The target is an acetyltransferase from Vagococcus.

Target sequence: MKRATKEQGNQIFELYKTLINSQANLEPYFFKEAEQTKKFIKEMIMDELSDFLIVEEGNHVLGFLAIREVTSPEYPMFRKRKSAYILDLVVLPSQRRMGYAKELLESAISWQEERKLEYLELCVLSSNKEAQKLYESIGFEPFSHQMILKN

Starting minibinder sequence: MRKLSKAEKEFRKLVAEAAKEGFDASELMKYMREKGVKITGEEALEVFDYILDNIEDYVEEFKLTEKEKRRVYGLANDFRFWANQGYLRPDQEL

The predicted pose of the binder on its target:
């Protein structure tokens, strides 16, 4: 399991462009092409509850998985839980189908286990069938659905 | 730079206390209620943005260690995560 260093922040920033643009292509009604802010990346790196897990070749980051420990809010109906939440997963398009996304997901499981977190969670667009198949192959199951009604 | 309300200034102080005590965000939420601090979800997020945008002044003001500074980022990101999940209503008191 490899973690991004502060010096790899620019490579994370460039990989985010790929992720954000893919999201915009899948759901253009809701999303547009953009850049992630460097402020967001810094705040994730400064947060000791989060990491960018990476796959790299030499000095080149080929993909990352952003992961964070999360805790239940203090409301009466919530059971107290701590879990690992996968925020983002991206592999360079030229490096797809090389097993790197699966490798990153396996790293996320190790990250969760090292921190003794109760479960691993993510959210995926319903239109992203390829990602859904990958997550199901790892053992993820749907938990909830966000529903929309366009007029 | 917008001017913080009295309640927002008090929450800002409680964040530093939580970082020093090692509270997670759930504990901070409980602590603010015990202290009678009444702010909305939106106000909490705005206070965190203000803190992080001025983080070095904040660290100096409250004499935070590097570890405590990192906890402030963690607290902010927990509240942001709750907001993104719909657990933190912007117009509702916490």

Nothing here was measured: all structures and effects on binding are computational predictions.

## Glu66 to Leu

Mutating Glu66 to Leu in the binder's fourth helix leaves predicted binding essentially unchanged. Both side chains only graze target Met46, which suggests that this position is too peripheral for a hydrophobic residue to help. The starting design remains the template, the best design so far and the basis for the next variant.

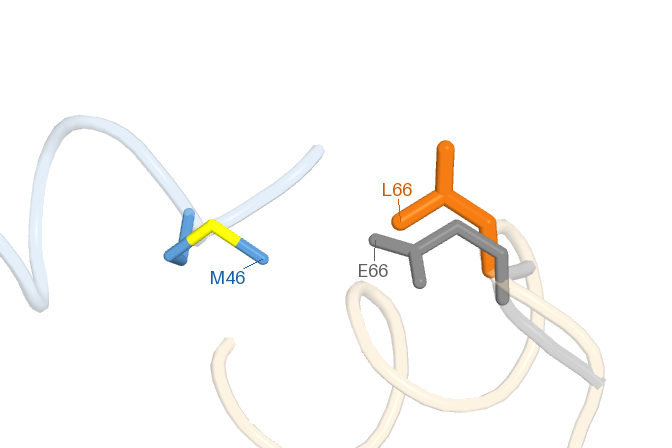
Glu66 to Leu beside target Met46, with the old side chain in gray, the new one in orange and target residues in blue. Dashes in these pictures mark polar contacts in a single prediction; the description keeps to bonds found in a majority of the models.

## Met29 to Ile and Phe81 to Leu

Together, Met29 to Ile in helix 2 and Phe81 to Leu in helix 4 are predicted to weaken binding. Met29 lies against target Glu74 and Tyr75, whereas the shorter Ile reaches only Glu74. Leu81 keeps the phenylalanine's contacts with target Val70 and Tyr85. Elsewhere, binder Lys30 gains a salt bridge to target Glu74, and binder Tyr73 loses touch with target Asp47. Either mutation could be responsible, and neither is kept.

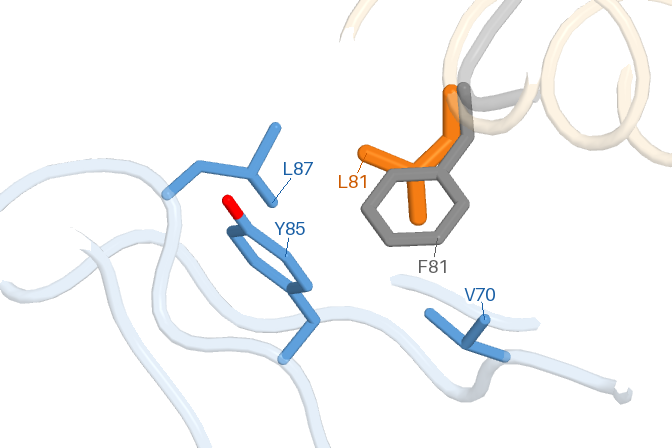
Phe81 to Leu, shown with target Val70, Tyr85 and Leu87.

## Arg80 to Gln

Changing Arg80 to Gln in helix 4 is expected to reduce affinity sharply. In the template, the arginine forms a salt bridge with target Glu43, despite the nearby positive charge of target Lys39. The variant cannot be placed reliably on the target, so its contacts are unknown, but losing that charge pair is a plausible cause. Arg80 is retained.

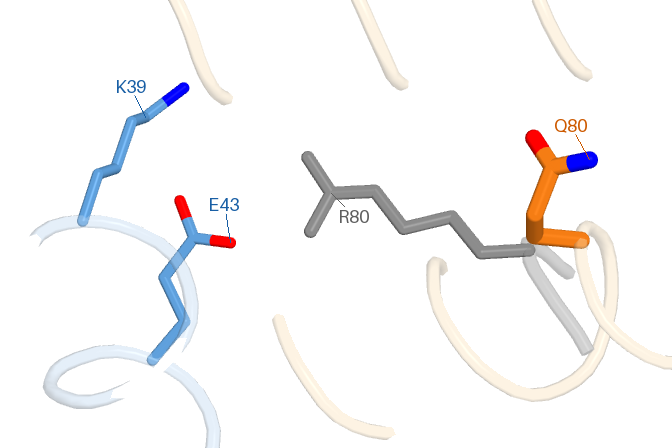
Arg80 to Gln, with target Lys39 and Glu43.

## Met29 to Gln

Predicted binding is improved by Met29 to Gln. The glutamine gives up the methionine's contact with target Tyr75, but stays against target Glu74 and hydrogen-bonds to its backbone. An amide of similar length may suit this loop because it can pair with exposed main-chain atoms. Target Tyr75 also changes partners: it loses a hydrogen bond to the backbone of binder Tyr87, gains one to the backbone of binder Glu93, and meets binder Gln92. This variant becomes the template.

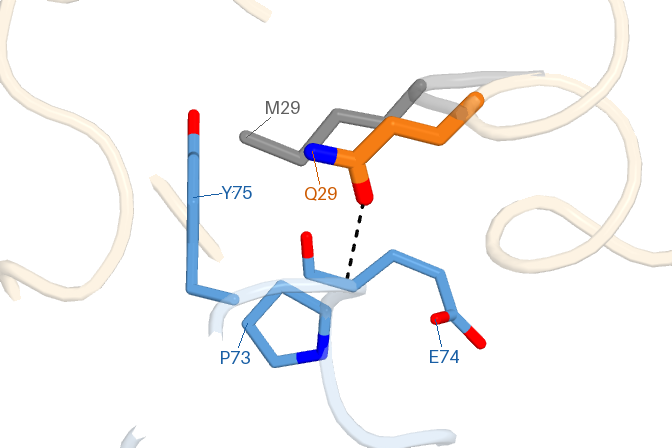
Met29 to Gln beside target Pro73, Glu74 and Tyr75.

## Gly74 to Ala

Gly74 to Ala, in binder helix 4, is predicted to strengthen binding. The backbone hydrogen bond to target Arg68 persists, and the added methyl group rests against target Leu49. Alanine probably fills a small hydrophobic space, and it may also steady the helix, since it favors helical structure more than glycine does. The mutation joins Gln29 in the template.

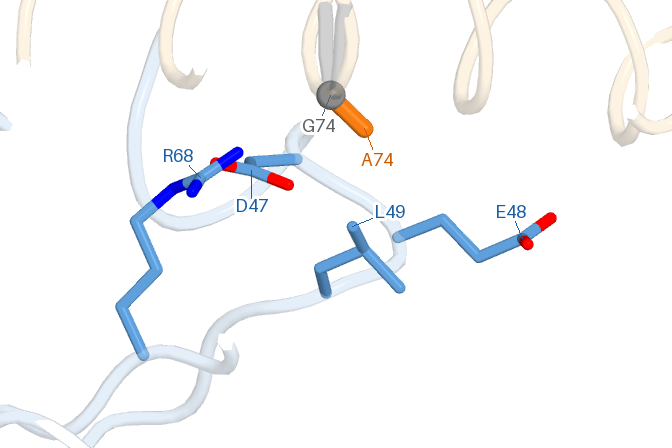
Gly74 to Ala, with target Asp47, Glu48, Leu49 and Arg68.

## Asp78 to Ser

With Asp78 to Ser in helix 4, predicted binding is about the same. A hydrogen bond to target Arg68 replaces the aspartate's salt bridge, suggesting that a small polar group serves here even without a charge. Binder Lys30, Gln92 and Glu93 lose their contacts with target Glu74 and Tyr75, at no evident net cost. The template stays as it is.

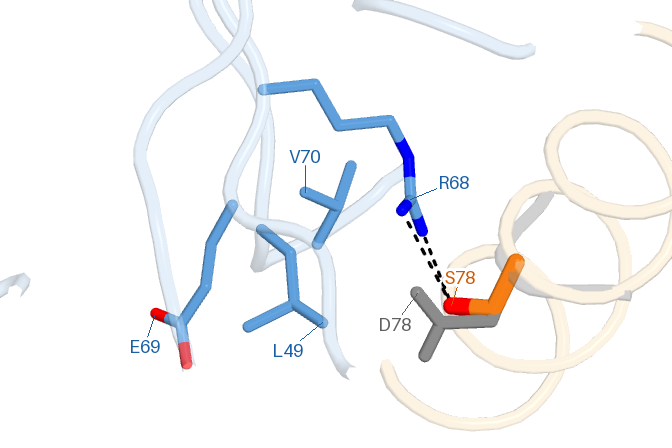
Asp78 to Ser among target Leu49, Arg68, Glu69 and Val70.

## Lys67 to Leu and Lys69 to Gly

Combining Lys67 to Leu with Lys69 to Gly, both in helix 4, is expected to reduce affinity. Leu67 sits more closely against target Glu48 than the lysine does, but Gly69 forfeits the contact with target Met46. Other losses include the salt bridge from binder Arg71 to target Glu48 and the contact of binder Leu52 with target Glu43. Glycine may loosen the helix, and leucine cannot complement an acidic neighbor, but the two effects cannot be separated. The pair is dropped.

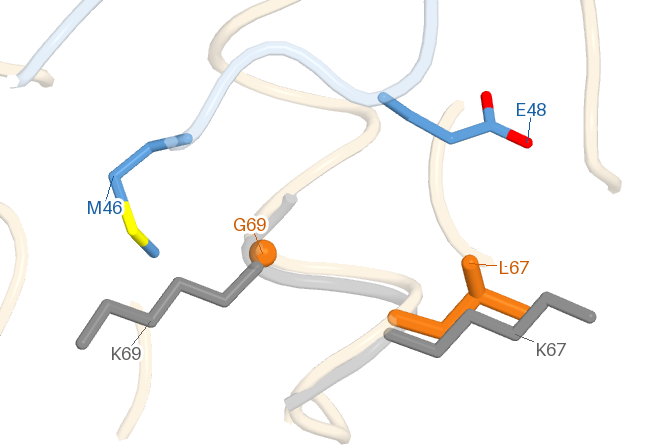
Lys67 to Leu and Lys69 to Gly, with target Met46 and Glu48.

## Phe81 to His

Predicted binding is reduced when Phe81 is mutated to His. Both rings lie against Val70 and Tyr85 in the target's strands. Elsewhere, binder Arg71 settles against target Glu48, while binder Lys30 leaves target Glu74. Since position 81 keeps its partners, the smaller, more polar imidazole may simply match this hydrophobic surface less well. Phe81 stays.

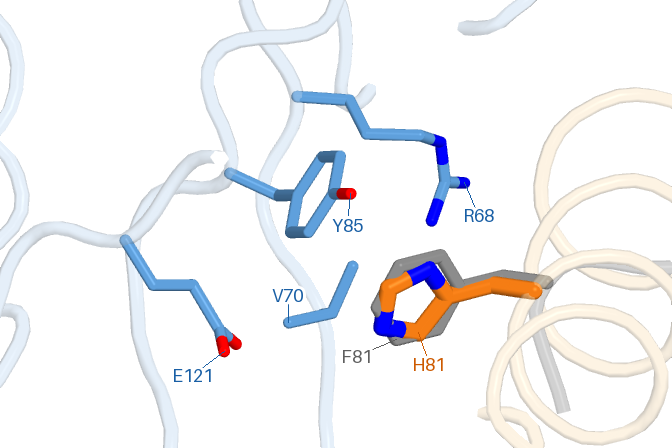
Phe81 to His, shown with target Arg68, Val70, Tyr85 and Glu121.

## Asp78 to His

Asp78 to His is predicted to weaken binding. The histidine contacts target Val70 and Thr71 and hydrogen-bonds to the Thr71 backbone, but abandons target Arg68. The backbone hydrogen bond to target Tyr75 also shifts from binder Glu93 to binder Tyr87. Because Asp and Ser both engage Arg68 and fare similarly, that link appears more useful than the contacts of the bulkier ring. The mutation is not carried forward.

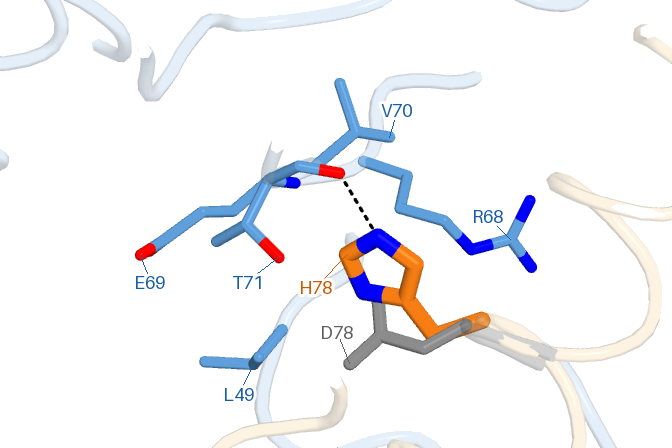
Asp78 to His, with target Leu49, Arg68, Glu69, Val70 and Thr71.

## Tyr87 to Phe

Mutating Tyr87 to Phe, in the loop after helix 4, is expected to reduce affinity. The ring still lies against target Pro73 and Phe78, and the only contact lost is between binder Lys30 and target Glu74. The contacts offer no clear explanation of why the hydroxyl matters. The template keeps Tyr87.

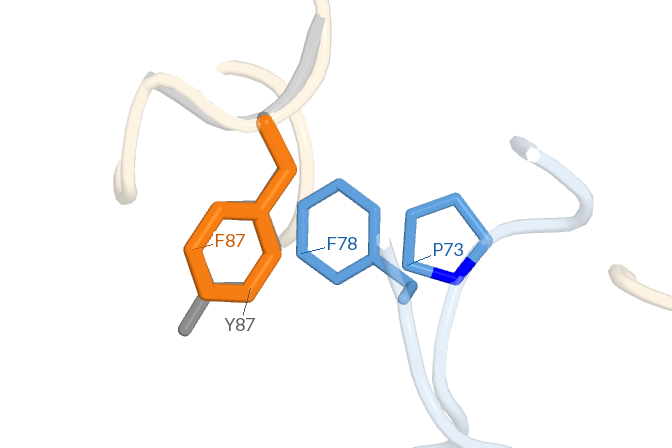
Tyr87 to Phe beside target Pro73 and Phe78.

## Lys69 to Ile

Lys69 to Ile has little effect on predicted binding. The lysine's long side chain lies along target Met46, whereas the shorter, branched isoleucine just brushes it. Binder Asn77 also loses a hydrogen bond to the backbone of target Glu43. Close contact at position 69 therefore seems dispensable, at least with Ile in place. The template is unchanged.

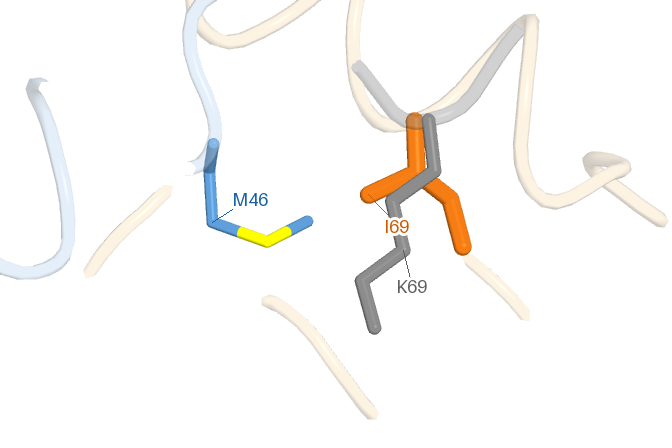
Lys69 to Ile, with target Met46.

## Tyr73 to Phe

Predicted binding is essentially unchanged by Tyr73 to Phe in helix 4. Either ring covers target Glu43, Met46 and Asp47, although the variant lacks the hydrogen bond from binder Asn77 to the backbone of target Glu43. The aromatic ring, rather than its hydroxyl, probably does the work here. Tyr73 remains in the template.

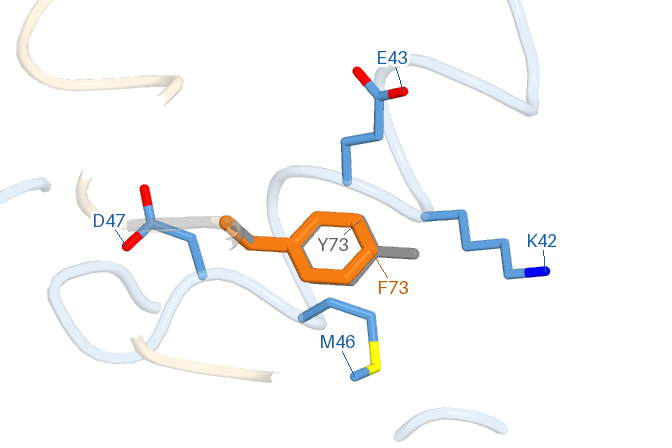
Tyr73 to Phe among target Lys42, Glu43, Met46 and Asp47.

## Leu52 to Arg

In helix 3, Leu52 to Arg is predicted to weaken binding. The arginine keeps the leucine's contact with target Glu43 and adds a salt bridge to it, but brings a positive charge near target Lys39. Meanwhile, binder Arg80 loses its own salt bridge to Glu43, and binder Lys30 parts from target Glu74. The new arginine thus seems to displace an existing partner instead of reinforcing it. Leu52 is kept.

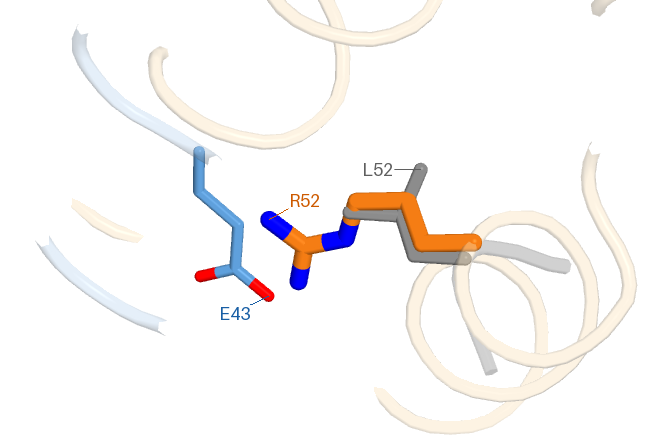
Leu52 to Arg beside target Glu43.

## Gln29 to His and Arg70 to Val

A large drop in affinity is expected when Gln29 to His is paired with Arg70 to Val. In the template, Gln29 hydrogen-bonds to the backbone of target Glu74. Arg70, in helix 4, hydrogen-bonds to the backbone of target Ile45, lies against target Met46 and Glu48, and shares a main-chain hydrogen bond with Glu48. The variant has no dependable modelled arrangement on the target. Valine lacks the arginine's reach and side-chain donors, but histidine could also be responsible. Both mutations are discarded.

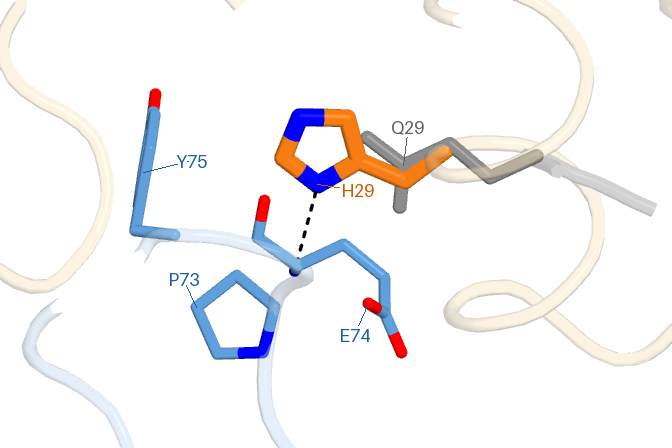
Gln29 to His, with target Pro73, Glu74 and Tyr75.

## Arg80 to Met

Arg80 to Met is predicted to weaken binding greatly. The salt bridge to target Glu43 disappears, and the methionine finds no lasting partner on the target. Binder Lys30, Arg33 and Glu93 also lose contacts with target Glu74 and Tyr75, although binder Asp24 gains a salt bridge to target Lys80. With both polar Gln and hydrophobic Met faring poorly, the positive charge is likely what this position needs. The template retains Arg80.

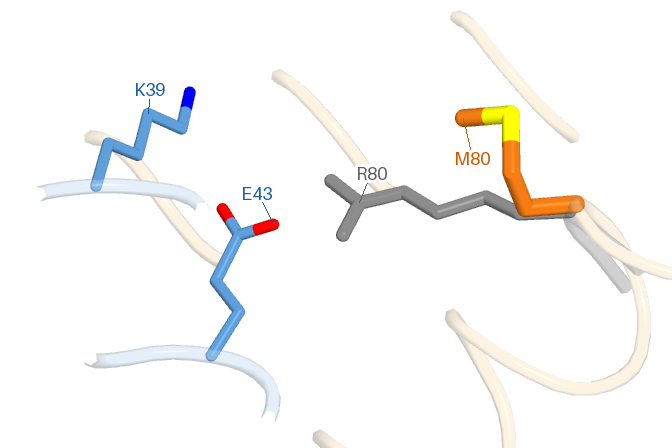
Arg80 to Met, shown with target Lys39 and Glu43.

## Asp78 to Ser and Asn84 to Asp

Asp78 to Ser together with Asn84 to Asp, both in helix 4, is expected to enhance affinity. Ser78 again trades the salt bridge to target Arg68 for a hydrogen bond, and binder Arg71 settles against target Glu48. Neither Asn nor Asp at position 84 makes a persistent target contact. Ser78 alone is neutral on the same template, which points to Asp84 or to the combination, but the contacts do not reveal a mechanism. Both mutations are carried forward.

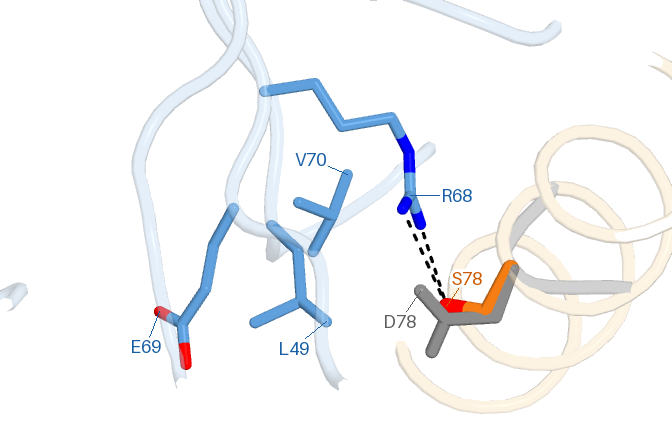
Asp78 to Ser, with target Leu49, Arg68, Glu69 and Val70.

## What the predictions favor

The last variant is the best overall, with a confidently modelled interface and much stronger predicted binding than the starting design. It carries Met29 to Gln, Gly74 to Ala, Asp78 to Ser and Asn84 to Asp.

Final sequence: MRKLSKAEKEFRKLVAEAAKEGFDASELQKYMREKGVKITGEEALEVFDYILDNIEDYVEEFKLTEKEKRRVYALANSFRFWADQGYLRPDQEL

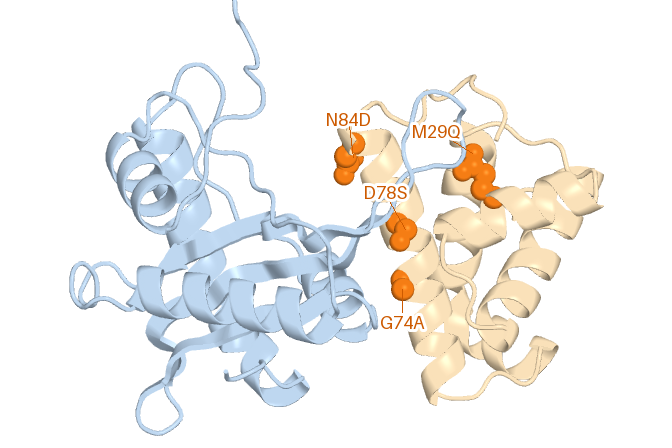
The final complex, with the target in pale blue, the binder in pale orange and the side chains that differ from the start as orange spheres.

Binder helix 4 carries most of the interface. The predictions favor Arg80 opposite target Glu43, an aromatic ring at position 73 over target Glu43, Met46 and Asp47, and Ala74 against target Leu49. They also favor a small polar residue at position 78 that engages target Arg68, with Ser preferred when accompanied by Asp84, and Phe81 on target Val70 and Tyr85. Binder Arg70, Asn77 and Trp82 add hydrogen bonds, though none is tested alone.

The target loop from Pro73 to Phe78 provides a second anchor. Here the preferred binder residues are Gln29, which reaches the backbone of target Glu74, and Tyr87, which lies against target Pro73 and Phe78.

Hydrophobic replacements at binder positions 66 and 69 bring no predicted gain. The changes to avoid are a competing arginine at 52, histidine at 78 or 81, removal of the Tyr87 hydroxyl and, above all, an uncharged residue at 80.